# Reading the interface between an antibody Fv and endoribonuclease YbeY

The target is endoribonuclease YbeY from the Parcubacteria group.

Target sequence: MKGTILHTPKNISFAKRIVKCLPQAIAKRLPAEISVVSVSTAESRALNRRYRKKNTATNVLSFRYSKEYGEILVCPAVIRAEAKAQGHSFEYQMTWMIVHGMLHLSGVHHEQSALAEKKFSRVEQEILEQFRNGPPRHHHRR

Starting Fv, with its heavy chain (HC) and light chain (LC) each numbered sequentially: VH: EVQLVQSGAEVKKPGASVKVSCKASGYTFTSYLMHWVRQAPGQGLEWMGRISIYSGRTNYAQKFQGRVTMTRDTSISTAYMELSRLRSDDTAVYYCARQNLFYWGQGTLVTVSS VL: QSVLTQPPSVSEAPRQRVTISCSGSSSNFGNSLAHWYQQLPGKAPKLLIYYDPLRSAGVSDRFSGSKSGTSASLAISGLQSEDEADYYCAAPDSDKPHMVFGGGTKLTVL

A model of the two together, with the target as the first chain:
Amino acid sequence: MKGTILHTPKNISFAKRIVKCLPQAIAKRLPAEISVVSVSTAESRALNRRYRKKNTATNVLSFRYSKEYGEILVCPAVIRAEAKAQGHSFEYQMTWMIVHGMLHLSGVHHEQSALAEKKFSRVEQEILEQFRNGPPRHHHRR
Amino acid sequence: EVQLVQSGAEVKKPGASVKVSCKASGYTFTSYLMHWVRQAPGQGLEWMGRISIYSGRTNYAQKFQGRVTMTRDTSISTAYMELSRLRSDDTAVYYCARQNLFYWGQGTLVTVSS
Amino acid sequence: QSVLTQPPSVSEAPRQRVTISCSGSSSNFGNSLAHWYQQLPGKAPKLLIYYDPLRSAGVSDRFSGSKSGTSASLAISGLQSEDEADYYCAAPDSDKPHMVFGGGTKLTVL
């Protein structure tokens, strides 16, 4: 089975390794190609308002167009601010948001119950651990 | 500033091939997909295919499968589209356009006549 | 083969509002976000609207986009003679990693 191709802007190309860290159950459900697209805070806010009815910028949105193609829209400004507030590196936070978007593109839902949210978060952390080869949760930086 | 500058107009005979170039500047060439779109005189836009600049992976519209080849040379930030076994209904303006179709080349007129 | 359907032409008086429709099926348009392009005679297409509601940089707020189900709309208010052009909708195909264009709509400002 061919792996998913992840297209990224160069400044976040470090995240391409995520595709090698995915459990097979997730990987086989992803679109064959995924593009990561950077959006401004204004663009993120407009999309979040349109699709989630929240008039605020958000860190990530994802759109599955077909079994062959999907997009993950990241807002680097929001992600950088959240990384700083949580004591994470920008690279870690961005990788986490792309993993989050990839889980949504694979059909894993988290908003329907506390149990679904817990399962989603566990899968996220397992992927992040595989990506970083580190502890089950994130490292604090400074 | 993002720019896509295409090669000049070409006149071809039926049965020949044409290779149109698209030189990119103002951005990281390998970070985006490149699309090729054509437009016959008086007609609408027709998507031909796309290439991942990073990997070289291509996806072609069914209509052009077997006749089109899309390539790139990352050392000179240039994408190429080659169409073979030309016929008169291949007369069109050929455009390159960067991923999300935000930025378009100026177009290359290819005329196929006997 | 996916098809997006647009009216071949629309017309309206200066200063008025016009809407250009773009229709598809649930299989080719239901999950996709619409993009809209303006093409002036002899020019390459120019992006106006993307991901349904977003306006491209430098595009007037007279242009707006929306999508409901399998139908997208481009609205142009305060029509000016400079708005005479062909307008195309586009979207990712719902079956293959392809782009699909509508047939185009010629706008005339009378």

Nothing here is measured: the structures are predicted, and each effect on binding is a judgment drawn from how the model rates the interface.

## Around the target's strands

The first variant pairs LC Tyr51Glu with LC Ser94Thr. In the starting design, our initial reference, LC Tyr51 of CDR-L2 hydrogen bonds to target Glu71 and lies against both Glu71 and Leu73, while LC Ser94 of CDR-L3 grazes target Tyr65 and Ser66. The pair is far inferior by the score and is dropped. The model cannot place this variant reliably, so there are no new contacts to read. Putting a carboxylate beside Glu71 probably trades a hydrogen bond for repulsion, but either mutation could be responsible.

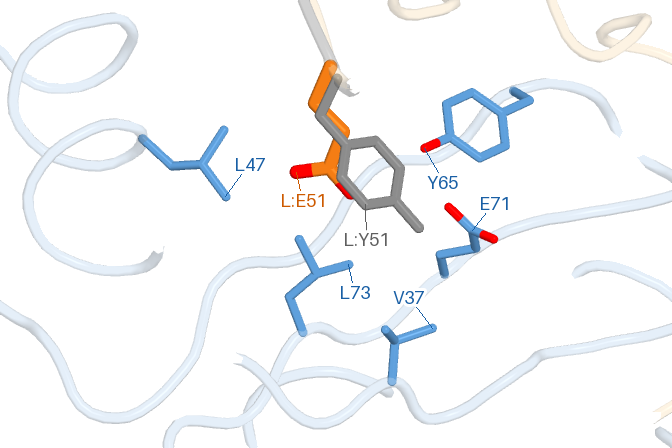
LC Tyr51Glu, overlaid on the reference pose near target Val37, Leu47, Tyr65, Glu71 and Leu73, with the old side chain gray, the new one orange and target residues blue. These views use one predicted model apiece and draw its polar contacts as dashes; some don't hold up in repeat predictions, and the text doesn't count them.

Next come HC Arg57Phe in CDR-H2 and LC Asp95Trp in CDR-L3. The arginine rests on target Ile5 and forms a salt bridge with Glu33; the aspartate just reaches target Ser66. By the model, this variant is less likely to bind, and it is set aside. Its position on the target is uncertain. Phenylalanine could cover Ile5 but cannot pair with an acid, which may explain the loss, although the bulky tryptophan is also a suspect.

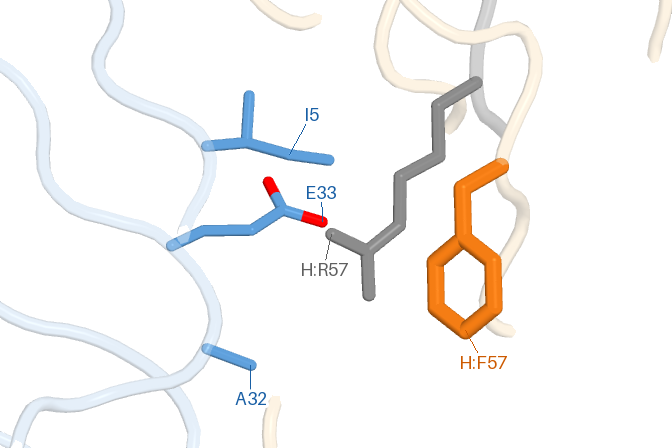
HC Arg57Phe with target Ile5, Ala32 and Glu33.

In CDR-H1, HC Ser31Asn is combined with HC Met34Ile. The serine skims the target loop at Thr8, Pro9 and Lys10, and the methionine has no consistent partner on the target. The calculation disfavors the combination, so the reference stands. No dependable complex emerges. Asparagine might crowd the target loop, or a branched isoleucine might shift CDR-H1 from beneath, but the contacts do not settle it.

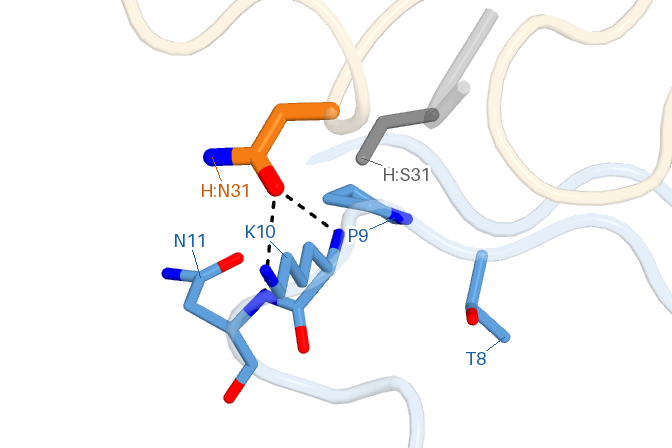
HC Ser31Asn beside target Thr8, Pro9, Lys10 and Asn11.

HC Asn100Glu changes a CDR-H3 residue that sits just within reach of target Glu71. The mutation is expected to reduce affinity, and asparagine stays. The new geometry is unresolved, but a longer, negatively charged side chain would plausibly be repelled by the target glutamate.

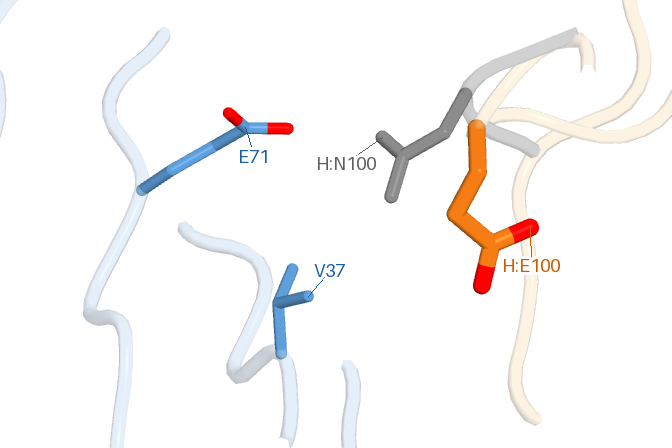
HC Asn100Glu with target Val37 and Glu71.

## CDR-L3 and the contacts on either side

LC Pro92Leu and LC Ser94Val are made together. The proline lies against target Tyr65, and the serine is at the fringe of Tyr65 and Ser66. This variant is much less likely to bind, by the model, and is not kept. It finds no well-defined position on the target. Losing proline may loosen CDR-L3, while valine adds bulk and removes a hydroxyl; the two effects cannot be separated here.

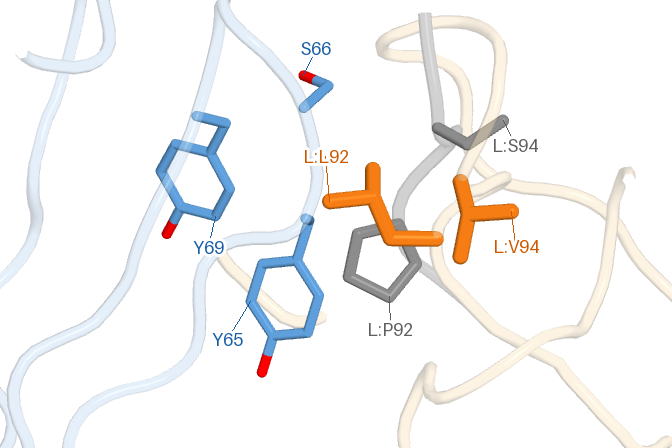
LC Pro92Leu and LC Ser94Val with target Tyr65, Ser66 and Tyr69.

Another variant introduces two tyrosines, HC Arg50Tyr in CDR-H2 and LC Leu54Tyr in CDR-L2. The arginine makes a salt bridge with target Glu33 and leans on Tyr69, while the leucine covers Glu43 and Leu47 on a target helix. The calculation strongly disfavors the pair, and both are discarded. Without a trustworthy pose, we can only suspect the lost charge pair, an oversized ring against the helix, or both.

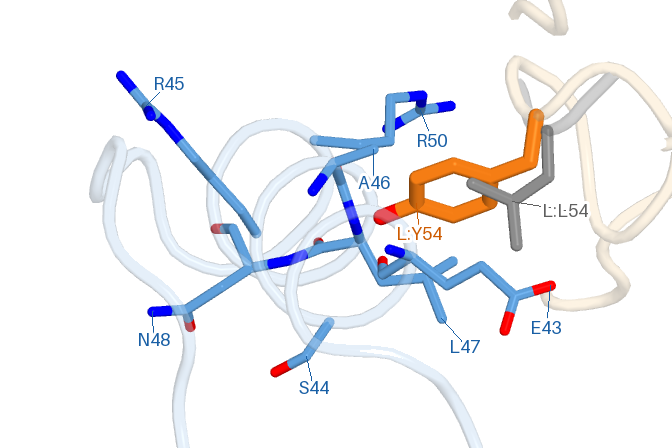
LC Leu54Tyr, overlaid on the reference pose, with target Glu43, Ser44, Arg45, Ala46, Leu47, Asn48 and Arg50.

LC Asp93Glu lengthens a CDR-L3 acid that makes only glancing contact with target Tyr65 and Ser66. The result is inferior by the score, so aspartate remains. The model is unsure where this Fv sits, and such light contacts do not explain the loss. Perhaps the shorter side chain helps hold the loop's turn, as aspartate often does.

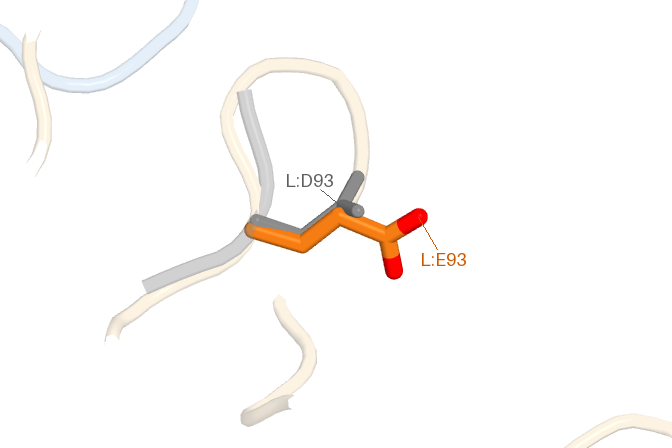
LC Asp93Glu, with no target residue close enough to be drawn.

Next door, LC Ser94Tyr is tried alone, placing a large ring where serine brushes target Tyr65 and Ser66. It is expected to reduce affinity sharply, and the reference is unchanged. No reliable contacts can be assigned. Since a change here is enough by itself, the position may have little room, which would also fit the earlier variants carrying threonine and valine.

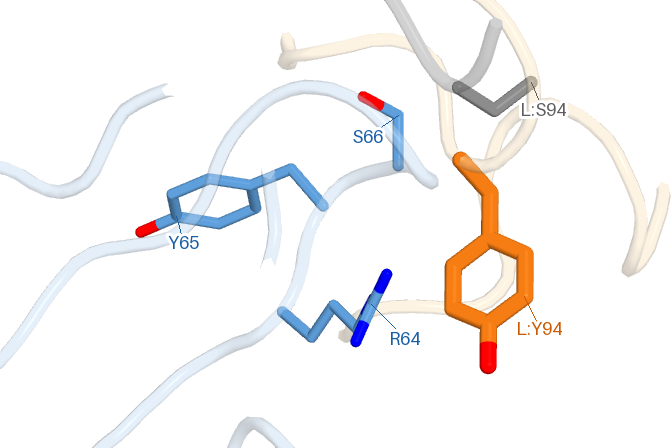
LC Ser94Tyr near target Arg64, Tyr65 and Ser66.

LC Leu54Gly removes the side chain that covers target Glu43 and Leu47. The model rates this variant far less likely to bind, and leucine is retained. The complex is again poorly defined. Glycine probably gives up hydrophobic contact with the helix and makes CDR-L2 more flexible. A medium-sized aliphatic residue may suit the spot, though tyrosine was only tried alongside another mutation.

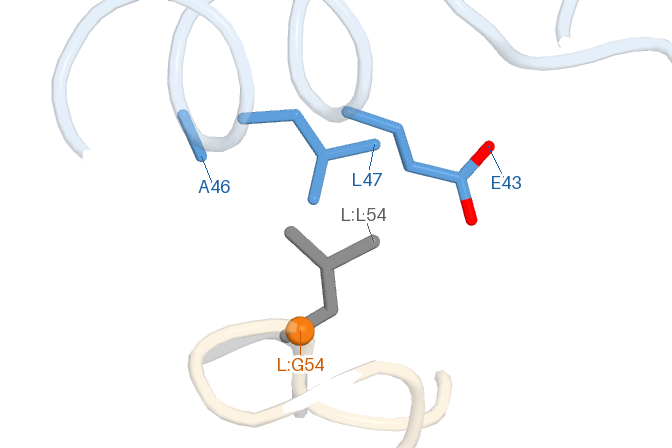
LC Leu54Gly, overlaid on the reference pose, with target Glu43, Ala46 and Leu47.

## The CDR1 loops and their neighbours

HC Leu33Met in CDR-H1 is paired with LC Asn31Asp in CDR-L1. The leucine sits against target His7, and the asparagine lightly meets target Arg64 and Tyr65. This variant is superior by the score and becomes the reference, with both mutations carried forward. HC Met33 keeps His7 and also reaches target Tyr69, whereas LC Asp31 has no persistent target contact. A longer, flexible side chain spanning two rings is an appealing explanation, but neither mutation is tested alone.

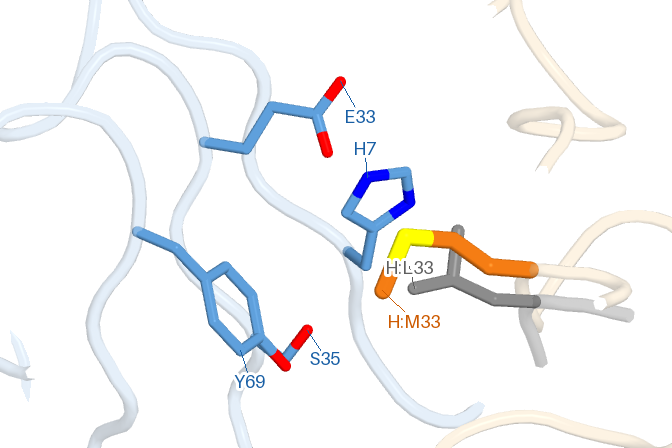
HC Leu33Met with target His7, Glu33, Ser35 and Tyr69.

On this background, LC Ser94Arg puts a long cation at the edge of target Tyr65 and Ser66, which the serine still only grazes. It is heavily disfavored by the calculation and goes no further. The model offers no convincing placement. Every replacement tried here is larger than serine, and their chemistries differ widely, so size or loop shape seems the likelier constraint.

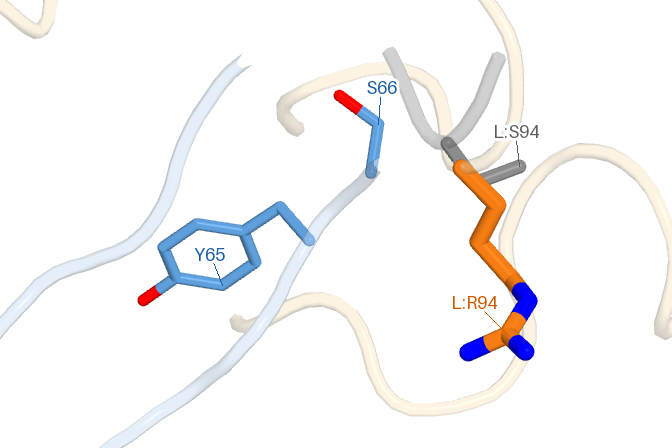
LC Ser94Arg beside target Tyr65 and Ser66.

LC Leu33Val shortens a CDR-L1 residue nestled against target Tyr51 and Phe63. A large reduction in affinity is expected, so the leucine stays. The variant's contacts cannot be read with confidence. Valine is also hydrophobic, but it branches closer to the backbone and probably cannot reach both rings.

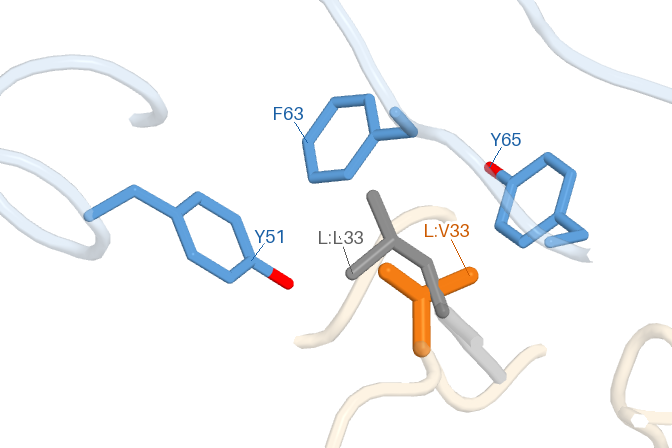
LC Leu33Val with target Tyr51, Phe63 and Tyr65.

In CDR-H2, HC Tyr54Met replaces a ring that has only marginal contact with target Lys16. The two designs are about level by the score, and the reference keeps its tyrosine. Methionine settles against target Ile5 and Lys16, so added contact need not bring a predicted gain. The cost of ordering a flexible side chain may offset it.

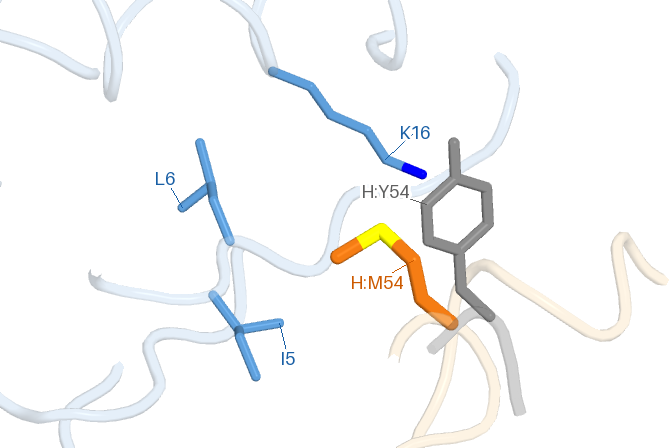
HC Tyr54Met with target Ile5, Leu6 and Lys16.

HC Ser31Arg alters the serine that now skims target His7, Thr8, Pro9 and Lys10. By the model, the variant is less likely to bind, and it is not adopted. Arginine retains only faint contact with Pro9 and Lys10. A small residue probably fits this loop more closely, consistent with the earlier asparagine variant, and a positive charge near Lys10 may add a penalty.

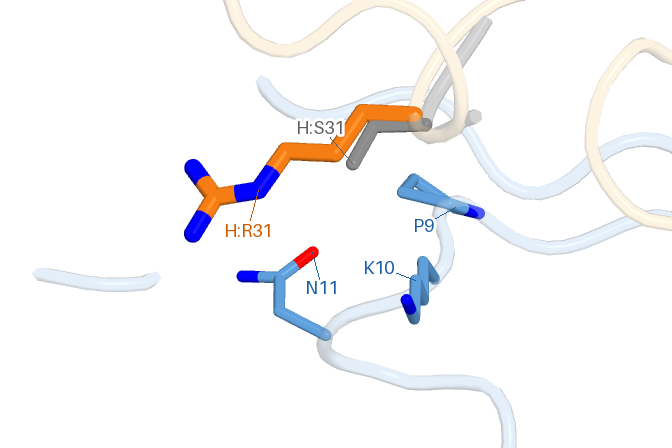
HC Ser31Arg, with the reference binder overlaid on the variant's pose, near target Pro9, Lys10 and Asn11.

## The target helix and the Ile5 patch

LC Pro53Ile changes a CDR-L2 residue lying against Leu47 and Arg50 of the target helix. The calculation strongly favors it, and this variant becomes the reference. Isoleucine preserves both contacts and adds target Ala46. Its larger hydrophobic side chain probably covers the helix face more fully, and release from proline's backbone constraint may also help.

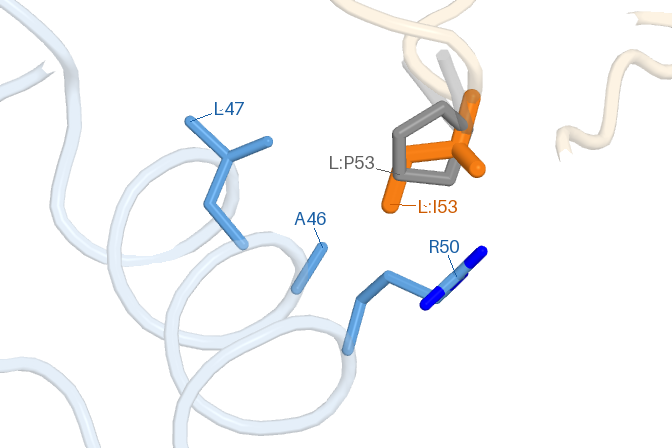
LC Pro53Ile with target Ala46, Leu47 and Arg50.

HC Ser55Ala removes a hydroxyl from a CDR-H2 residue that only just meets target Ile5. The mutation is expected to enhance affinity and is carried forward. Alanine now rests against Ile5, plausibly because a methyl group suits that nonpolar surface better than a hydroxyl does. Nearby, the salt bridge to target Glu33 passes from HC Arg50 to HC Arg57, which lacked it in the preceding reference, so some of the gain may be indirect.

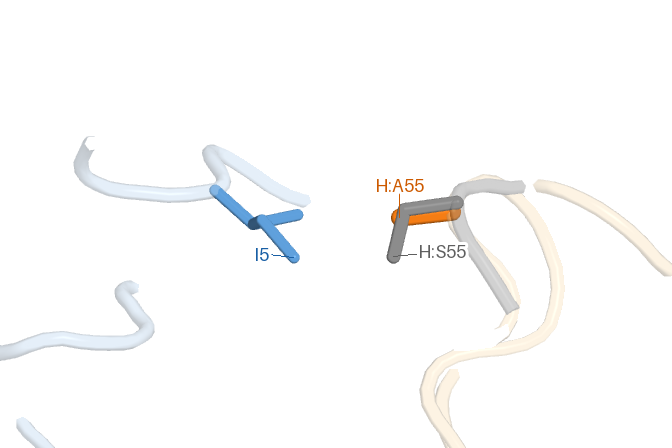
HC Ser55Ala with target Ile5.

## The whole interface

The best design overall carries HC Leu33Met, HC Ser55Ala, LC Asn31Asp and LC Pro53Ile. It is far superior to the start by the score, and its interface is predicted with confidence.

Final sequences: VH: EVQLVQSGAEVKKPGASVKVSCKASGYTFTSYMMHWVRQAPGQGLEWMGRISIYAGRTNYAQKFQGRVTMTRDTSISTAYMELSRLRSDDTAVYYCARQNLFYWGQGTLVTVSS VL: QSVLTQPPSVSEAPRQRVTISCSGSSSNFGDSLAHWYQQLPGKAPKLLIYYDILRSAGVSDRFSGSKSGTSASLAISGLQSEDEADYYCAAPDSDKPHMVFGGGTKLTVL

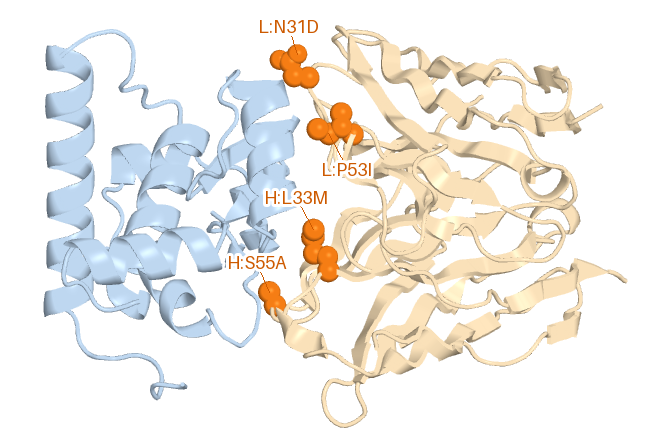
The whole final complex, with the target pale blue, the binder pale orange and side chains that differ from the start as orange spheres.

Along the target helix, the predictions favor aliphatic side chains with enough reach: LC Ile53 over target Ala46, Leu47 and Arg50, LC Leu54 over target Glu43 and Leu47, and LC Leu33 against target Tyr51 and the neighbouring Phe63 and Tyr65. Modelled hydrogen bonds border this patch, from LC Tyr50 to target Glu43, LC Asp52 to target Tyr51, and LC Tyr51 to target Glu71.

Across the strands, the favored design offers a small nonpolar HC Ala55 to target Ile5, a flexible HC Met33 to target His7 and Tyr69, and a positive HC Arg57 to target Glu33, with HC Arg50 alongside. Neutral HC Asn100 hydrogen bonds to target Tyr69 and Glu71. At the edges, HC Ser31 bonds to the backbone of target Thr8, LC Pro92 lies on target Tyr65 and Tyr69, and LC Asp95 pairs with target Lys67.

The predictions argue against placing an acid near target Glu71, shortening LC Leu33 or LC Leu54, and enlarging HC Ser31, LC Asp93 or LC Ser94, even though those last three look lightly engaged at the start. They favor closer nonpolar coverage of the helix and Ile5, with the small loop residues at the rim preserved.